The target is bacterial indolepyruvate oxidoreductase subunit beta.

Target sequence: MSETTNMMLVGVGGQGTILASRVAAQLLLDAGFDVKMSEVHGMAQRGGSVTTHVRYGERVAAPTISPGQADFILAFECMEAARYAHFLKDGGAIVANTRRIPSLPILIGREAYPDDIPERMSARGIDVRWLDASGIATGLGNTRVENIVMLGAFSSVLPFQEDAWRQALGAVIPAKHLELNLAAFAAGRELTQR

Starting nanobody (VHH), numbered sequentially along the chain: QVQLVESGGGLVQAGGSLRLSCAASGSTFRLVYMGWYRQAPGKQREVVATSFTSGVTYYADSVKGRFTISRDNDKNTVDLQMNNLKPEDTADYYCRADYQNSGGFSLGYWGQGTQVTVSS

Folding the sequences together gives this model.
């Protein structure tokens, strides 16, 4: 019986979570795995939750991940890391962006964005690796590659070499943007690589 | 914790050159990147040049061809050679470093800044 690996990518609309998931899926397909992917959009058209379930293995029966069964979570937004933490299996890991994108109730002043999410998750014993991908993307001169910085950081939890990731990026990213996205990926991977 | 010390700022005539240096010191860390930012009065802080451990570099369009960033990973230093300086380069220049701690976090640290004034 082959093992299935379960990855979730979570964030807010407009953060490029779908692009990042397509690169990850391409990598896994290139590696010869059976891959199932399910994209779920939140009810709000802008600023709502976006989740992608990516499952891979020798044979994958269904595209969706049950709560408590995610091996890894890649979170593009701080609150979304907390919102989906219950999907993480015991011993699983989260790679999370510190980026805060207020929801509509917060923007209009009806709620406050919590300021202690990393501390609360740590107190709960959840293994979360936090990074400021916005700062890194700014240092590369283009904030639009923040998603690929996050994907680079995430790549360190998976057993694939950087060259395999670079090939997947080349297959998915338009040529005119590829050089910058390769740089963003490499920068993110350096943040988490041993 | 990491401490960043900048040096090399000062007053220079337009067309002149300055070399800024930033040294990182402190407890155990692995630097990911170091770079230079600047802030002119009444303006937002902006990136000038960055150098990643991987060899990736970035230069803002306004300084490309005039400024050169160089990094010494053994000494944890980053230098900024600024040539053909213009009055619009006048700003406080800040060193920034991001480093990986034991948990894999990217933590950004800023130096105190060094003033560069370019007179016409």
């Amino acid at each position: 019986m082959s093992e299935t690996t379960n990855m979730m990518l979570v964030g807010v609309g407009g953060q490029g979570t779908i692009l990042a998931s397509r690169v990850a899926a391409q990598l896994l397909l290139d590696a010869g795995f059976d891959v199932k992917m399910s994209e779920v959009h939140g009810m709000a058209q802008r600023g709502g939750s976006v989740t992608t379930h990516v499952r891979y293995g020798e044979r994958v029966a269904a595209p969706t991940i049950s709560p408590g069964q995610a091996d890894f979570i890649l979170a593009f937004e701080c609150m979304e890391a907390a919102r989906y933490a219950h999907f993480l299996k015991d011993g699983g890991a989260i790679v999370a962006n510190t980026r805060r994108i207020p929801s509509l109730p917060i923007l209009i002043g009806r709620e406050a964005y919590p300021d202690d999410i990393p501390e609360r998750m740590s107190a709960r014993g959840i293994d979360v690796r936090w990074l400021d991908a916005s700062g890194i993307a700014t240092g590369l001169g283009n904030t639009r590659v923040e998603n690929i910085v996050m994907l680079g950081a995430f790549s360190s939890v998976l057993p694939f070499q950087e060259d395999a990731w670079r090939q997947a990026l080349g297959a998915v990213i338009p040529a005119k943007h590829l050089e910058l996205n390769l740089a963003a990926f490499a920068a993110g991977r350096e943040l988490t690589q041993r | 914790q990491v401490q960043l010390v900048e040096s090399g700022g000062g007053l220079v005539q337009a067309g002149g050159s300055l070399r800024l240096s930033c040294a990182a010191s402190g407890s155990t860390f692995r630097l990911v990147y170091m770079g230079w930012y600047r802030q002119a009065p009444g303006k937002q802080r902006e990136v000038v040049a960055t150098s990643f451990t991987s060899g990736v570099t970035y230069y803002a369009d306004s300084v490309k061809g005039r400024f050169t960033i160089s990094r010494d990973n053994d000494k944890n230093t980053v230098d900024l050679q600024m040539n053909n300086l213009k009055p619009e380069d006048t700003a406080d220049y800040y060193c920034r470093a991001d480093y990986q701690n034991s948990g894999g976090f990217s933590l950004g640290y800023w130096g105190q800044g060094t003033q560069v004034t370019v007179s016409s």

Every structure here is computed, and every binding outcome is inferred from those predictions rather than measured.

## Candidate 1

Phe52Trp in CDR2 and Ser106Ile in CDR3 of the binder are together predicted to weaken binding greatly. In the parent sequence, here the starting design, Phe52 rests against target Ile136, Leu140 and Ala187. Ser106 forms a backbone-to-backbone hydrogen bond with target Trp130 and touches Leu131 and Leu191. The candidate cannot be placed reliably on the target. Either larger side chain might crowd its site, but their effects cannot be separated.

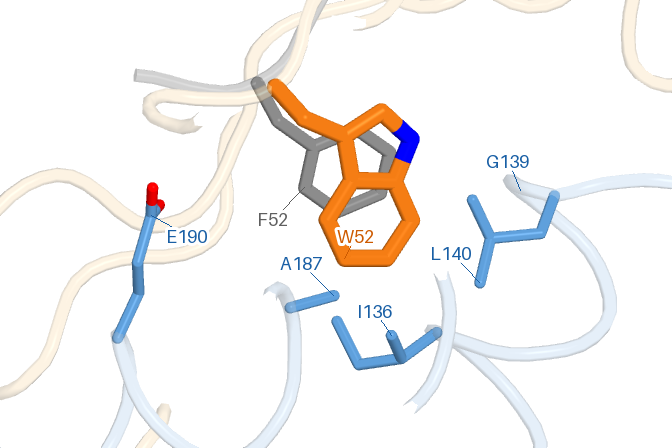
Phe52Trp laid onto the parent's pose near target Ile136, Leu140 and Ala187, with the old side chain gray, the new one orange and target residues blue. These views use one predicted model apiece and draw its polar contacts as dashes; the discussion ignores those that don't recur across predictions.

## Candidate 2

With Phe105Tyr and Ser106Leu, the nanobody is expected to be a much weaker binder. Binder Phe105 originally lies against target Arg129 and Trp130, beside the strand contact made by Ser106. The changes add a hydroxyl to one CDR3 residue and hydrophobic bulk to the next. No dependable complex emerges to show which is responsible.

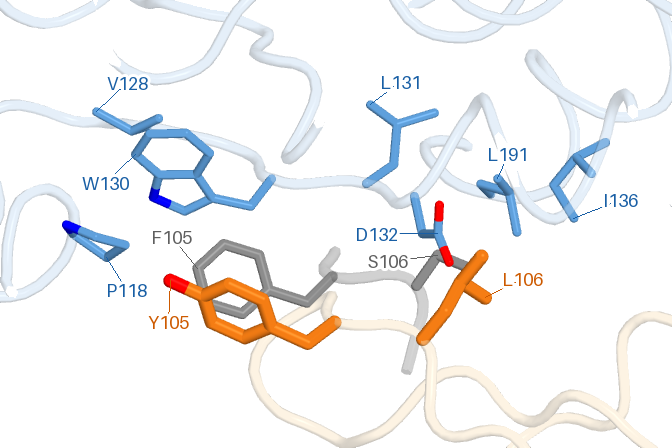
Phe105Tyr and Ser106Leu beside target Pro118, Trp130, Leu131, Asp132 and Leu191.

## Candidate 3

Tyr58His is expected to reduce affinity. The CDR2 tyrosine covers target Leu140 and Gly141, where a helix gives way to a loop. The candidate's binding position is uncertain, but histidine's smaller, more polar ring plausibly offers less nonpolar surface to this patch.

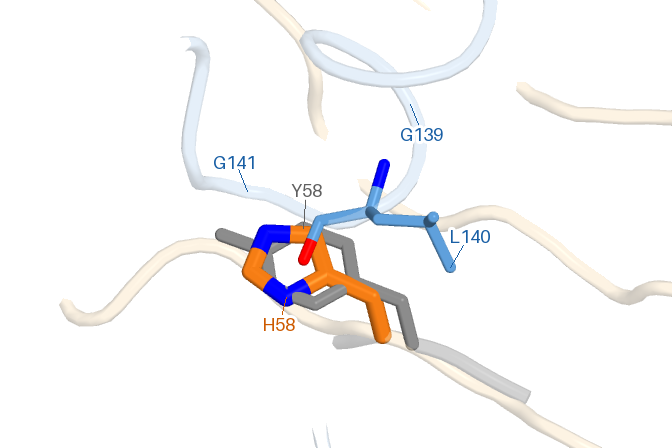
Tyr58His beside target Gly139, Leu140 and Gly141.

## Candidate 4

Combining Thr53Val with Tyr58Asn makes the nanobody far less likely to bind, by the model. Binder Thr53 only grazes target Glu190, whereas Tyr58 lies against Leu140 and Gly141. The new contacts are unresolved. Losing the ring is a reasonable explanation, although the valine may also contribute.

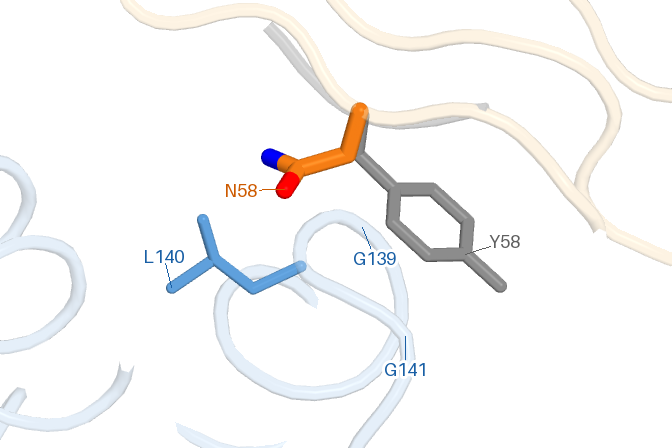
Tyr58Asn laid onto the parent's pose, with target Gly139, Leu140 and Gly141.

## Candidate 5

Thr53Arg and Ser106Asn are expected to reduce affinity sharply. Arginine could in principle turn Thr53's marginal contact with target Glu190 into a salt bridge, but no credible complex supports this. Asparagine meanwhile puts a larger polar group where serine meets the target strand at Trp130 and Leu131. Either change could account for the result.

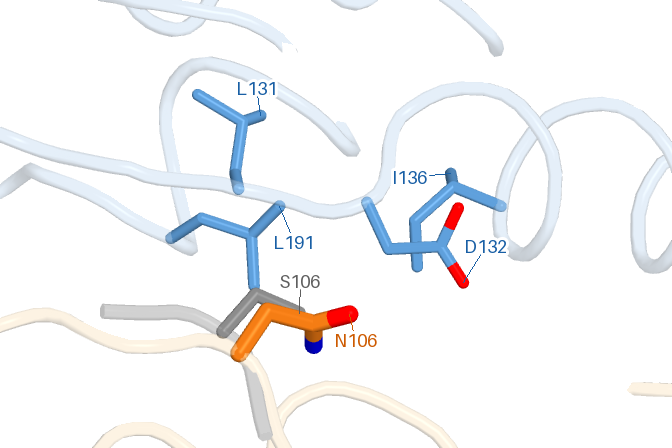
Ser106Asn among target Leu131, Asp132, Ile136 and Leu191.

## Candidate 6

Gly103Trp is predicted to strengthen binding, and this candidate becomes the parent sequence. The CDR3 glycine only brushes target Arg129, while tryptophan reaches Pro118, Glu119 and Ser122, probably burying surface that glycine cannot cover.

The nanobody also shifts. In CDR1, Arg30 gains contact with target Leu191 and a hydrogen bond to its backbone, and Val32 meets target Ile136. Binder Tyr33 leaves target Ile136, binder Phe105 leaves target Trp130, and binder Arg96 loses its salt bridge to target Asp132. The benefit may therefore reflect the whole rearrangement.

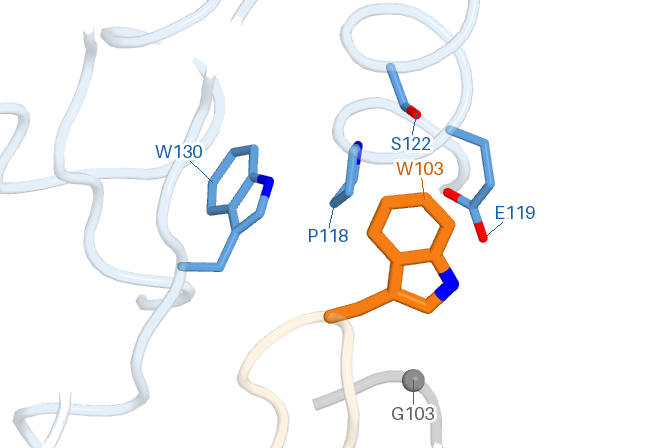
Gly103Trp with target Pro118, Glu119, Ser122 and Trp130, the previous binder laid onto the new pose.

## Candidate 7

The pair Arg30Phe and Ser106Lys is expected to give a far weaker binder. In the parent sequence, Arg30 forms a salt bridge with target Glu190 and hydrogen bonds to the backbones of Glu190 and Leu191. Binder Ser106 now hydrogen-bonds to target Asp132. A phenyl ring cannot reproduce arginine's polar interactions, and lysine may be too long despite its complementary charge. Without a reliable placement, both explanations remain tentative.

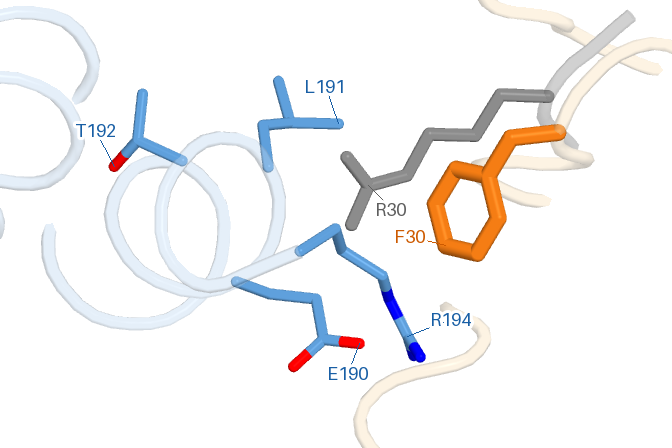
Arg30Phe near target Glu190, Leu191, Thr192 and Arg194.

## Candidate 8

Tyr58Ala is predicted to weaken binding severely. A methyl group replaces the ring that covers target Leu140 and Gly141, and the model no longer settles on a complex. Because this change is made alone, it suggests that the side chain at binder position 58 is an important anchor.

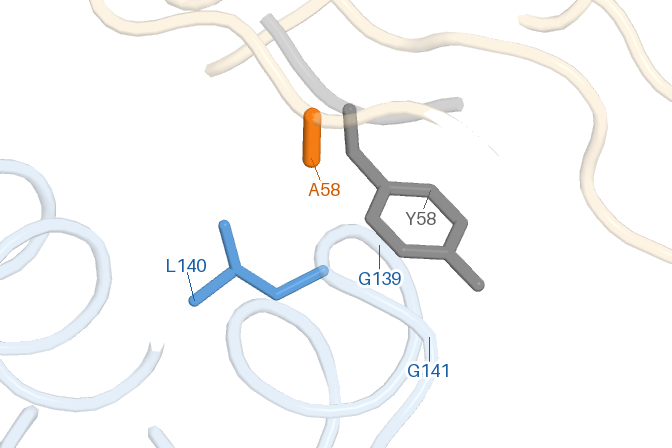
Tyr58Ala next to target Gly139, Leu140 and Gly141.

## Candidate 9

Together, Arg96Lys and Ser106Pro are expected to enhance affinity greatly, and both enter the parent sequence. Binder Arg96 has no persistent target contact at this stage, and lysine only skims target Gly135. Proline exchanges serine's hydrogen bond to target Asp132 for broader contact with target Thr98, Trp130, Leu131 and Asp132. Its compact ring may fit this surface while stiffening CDR3, although the lysine's share cannot be separated.

Elsewhere, binder Tyr33 trades target Gly139 for contact with Ile136 and a hydrogen bond to the Gly135 backbone. Binder Arg30 and Val32 lose their packing against target Leu191 and Ile136, respectively. Binder Asp98 also approaches target Asp132, a potentially unfavorable pairing of negative charges.

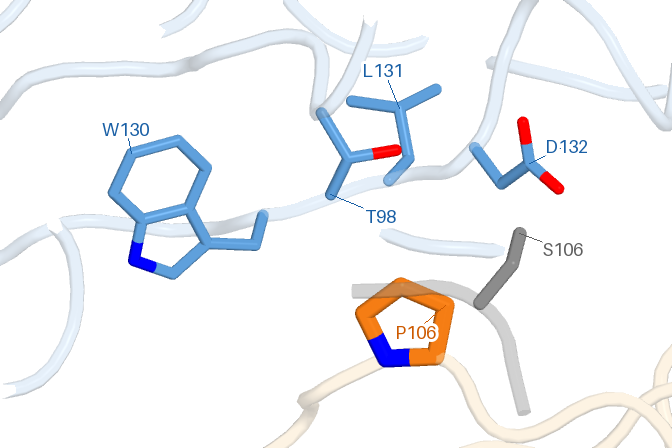
Ser106Pro with target Thr98, Trp130, Leu131 and Asp132, the previous binder laid onto the new pose.

## Candidate 10

With Phe105Trp, the nanobody is much less likely to bind, by the model. Binder Phe105 now sits against target Thr98, Pro118 and Trp130. Tryptophan keeps these partners and adds target Cys78, while binder Arg30 and Trp103 gain contact with target Leu191 and Glu119, respectively. However, binder Tyr33 loses its hold on target Gly135 and Ile136, and binder Gln100 no longer rests against Leu191. The larger ring may fit locally at the expense of the wider interface.

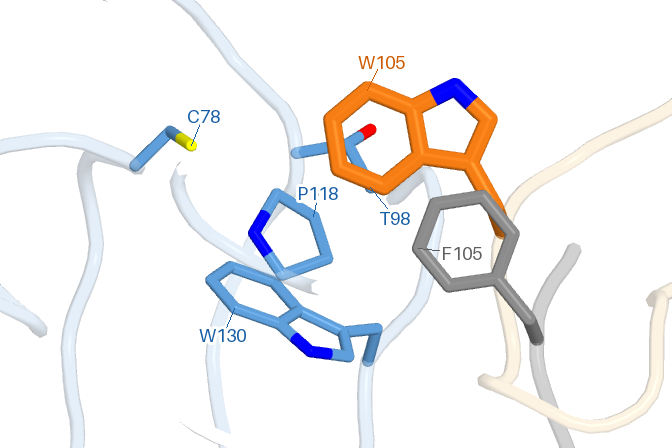
Phe105Trp among target Cys78, Thr98, Pro118 and Trp130.

## Candidate 11

Tyr33Pro with Tyr58Val is expected to reduce affinity substantially. Proline removes the CDR1 side chain that engages target Gly135 and Ile136, and valine replaces the ring over target Leu140 and Gly141. No trustworthy arrangement is found, and with two aromatic residues removed at once, the cost of each is unknown.

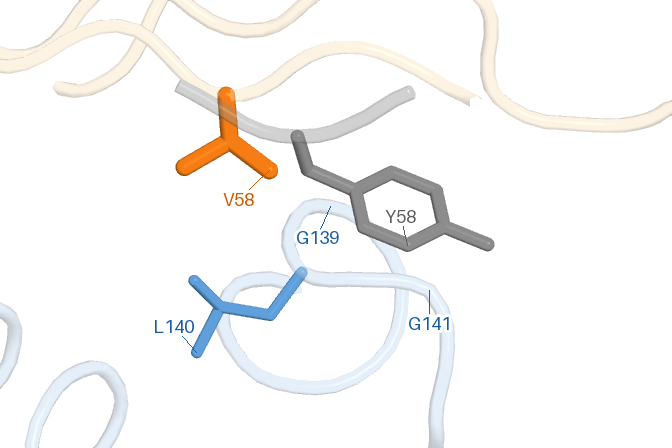
Tyr58Val beside target Gly139, Leu140 and Gly141.

## Candidate 12

Pro106Arg is predicted to weaken binding markedly. Proline nestles against target Thr98, Trp130, Leu131 and Asp132, whereas the arginine candidate has no well-defined placement. Any attraction to Asp132 seems insufficient to offset exchanging a compact ring for a long, flexible side chain.

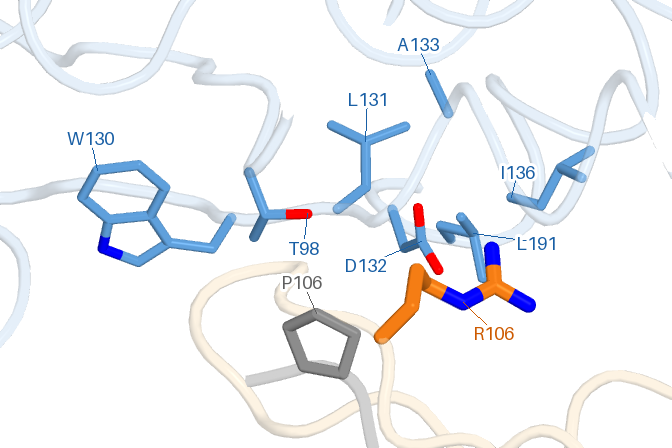
Pro106Arg laid onto the parent's pose near target Thr98, Trp130, Leu131 and Asp132.

## Candidate 13

The Pro106Leu candidate is expected to be a much weaker binder. Leucine preserves nonpolar character where proline meets target Trp130 and Leu131, yet no convincing complex results. Hydrophobicity alone thus appears inadequate, pointing to proline's shape or backbone constraint as the useful property.

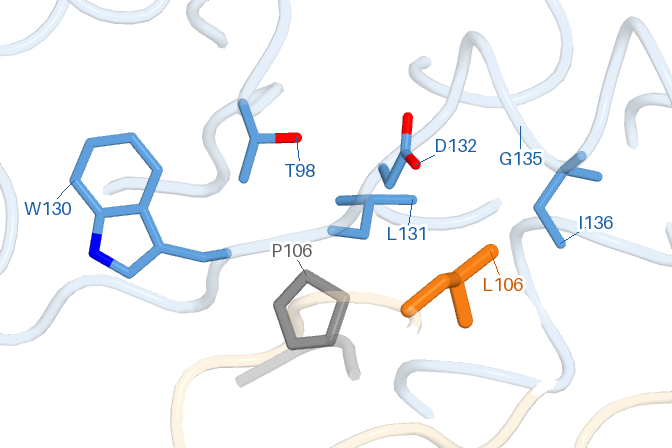
Pro106Leu near target Thr98, Trp130, Leu131 and Asp132.

## Candidate 14

Tyr58Phe is expected to reduce affinity. Phenylalanine lies against target Leu140 and Gly141 just as tyrosine does, so the contacts do not explain the difference. The hydroxyl appears to contribute, although no hydrogen-bond partner on the target is evident.

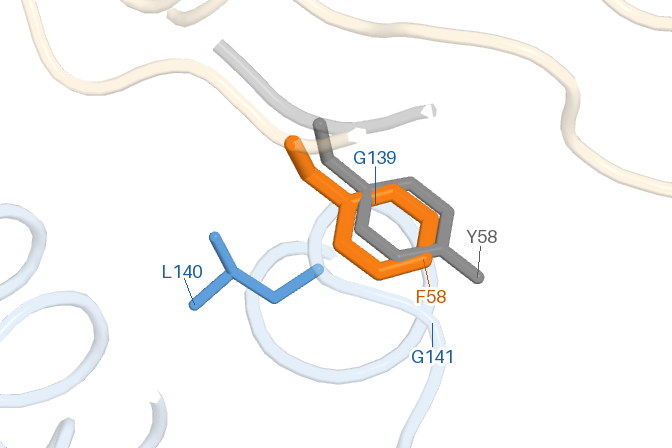
Tyr58Phe with target Gly139, Leu140 and Gly141.

## Candidate 15

Ser54Leu and Phe105Leu are jointly predicted to weaken binding greatly. In CDR2, Leu54 keeps serine's backbone hydrogen bond to target Glu190 and adds packing there. In CDR3, Leu105 fails to maintain the phenyl ring's contacts with target Thr98, Pro118 and Trp130. Binder Tyr33 also moves from target Gly135 and Ile136 to Gly139, and binder Gln100 shifts its packing from Leu191 to Asp132. Loss of the ring is a plausible cause, but is not tested alone.

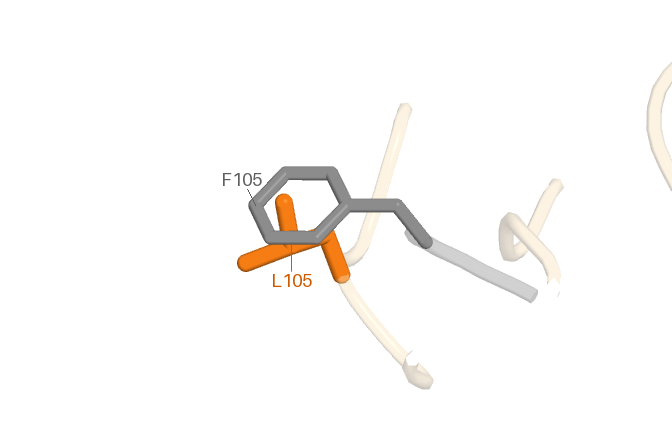
Phe105Leu, with the previous binder laid onto the new pose and no target residue drawn.

## Candidate 16

Ser54Gly and Phe105Tyr make the nanobody more likely to bind, by the model, and both are carried forward. Gly54 gives up the hydrogen bond to target Glu190 and retains only a glancing contact. Tyr105 meets target Thr98, Pro118 and Trp130, as phenylalanine does. These contacts do not account for the gain, and neither change can be credited alone. Tyrosine's acceptance here hints that Ser106Leu is the liability in candidate 2, although the parent sequences differ.

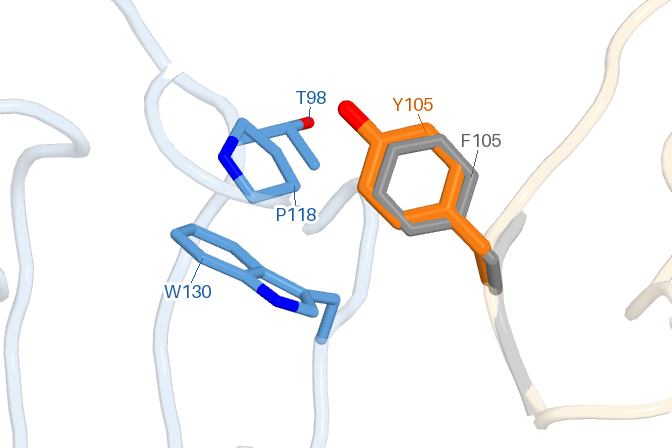
Phe105Tyr beside target Thr98, Pro118 and Trp130.

## Candidate 17

Phe52Val is expected to reduce affinity steeply. Binder Phe52 spans a nonpolar helical surface formed by target Ile136, Gly139, Leu140 and Ala187, and the valine candidate cannot be positioned with confidence. Valine is hydrophobic but probably too short to cover this patch.

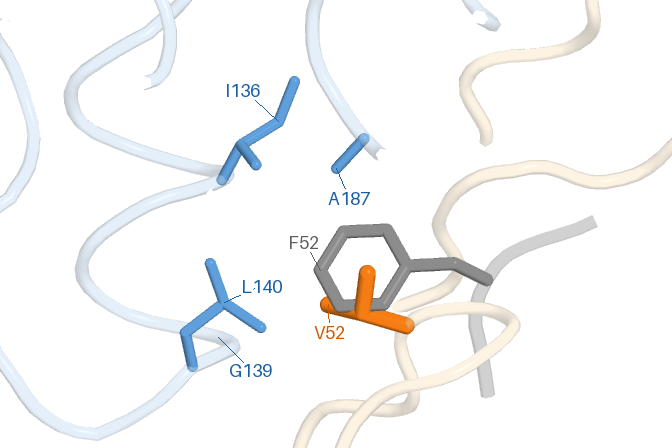
Phe52Val among target Ile136, Gly139, Leu140 and Ala187.

## What the predictions favor

Candidate 16 ranks highest and is predicted to bind far more strongly than the starting design. It carries Ser54Gly, Arg96Lys, Gly103Trp, Phe105Tyr and Ser106Pro.

Final sequence: QVQLVESGGGLVQAGGSLRLSCAASGSTFRLVYMGWYRQAPGKQREVVATSFTGGVTYYADSVKGRFTISRDNDKNTVDLQMNNLKPEDTADYYCKADYQNSWGYPLGYWGQGTQVTVSS

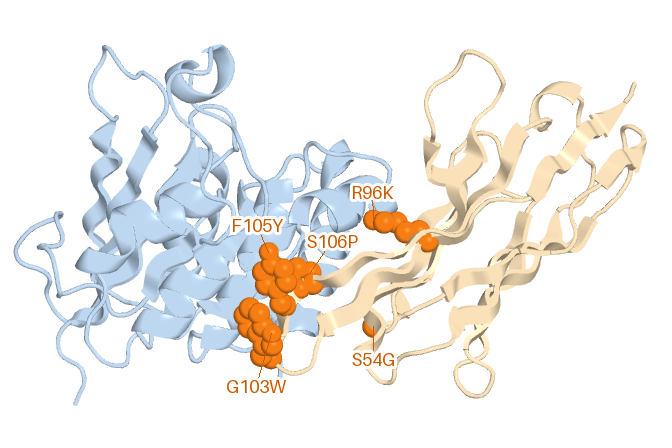
The whole final complex, with the target pale blue, the binder pale orange and side chains that differ from the start as orange spheres.

The predictions favor aromatic side chains of particular sizes on the binder. Phenylalanine at position 52 suits the target helices around Ile136 and Ala187, and tyrosine at 58 outranks every tested alternative over target Leu140 and Gly141. In CDR3, they favor tyrosine or phenylalanine at 105 and proline at 106, against the target surface around Trp130. Tryptophan is preferred to glycine at 103, although it is not among the final model's main contacts.

Polar interactions accompany this packing. Binder Arg30 pairs with target Glu190, while binder Tyr33, Thr50 and Gln100 hydrogen-bond to the backbones of target Gly135, Gly139 and Leu191, respectively. None of these is tested alone.

The predictions argue against shrinking binder positions 52 or 58, enlarging 105 to tryptophan, or placing a longer, flexible side chain at 106. They favor side chains that fit their own patch while leaving the rest of the interface seated, and an added contact or a complementary charge does not guarantee that fit.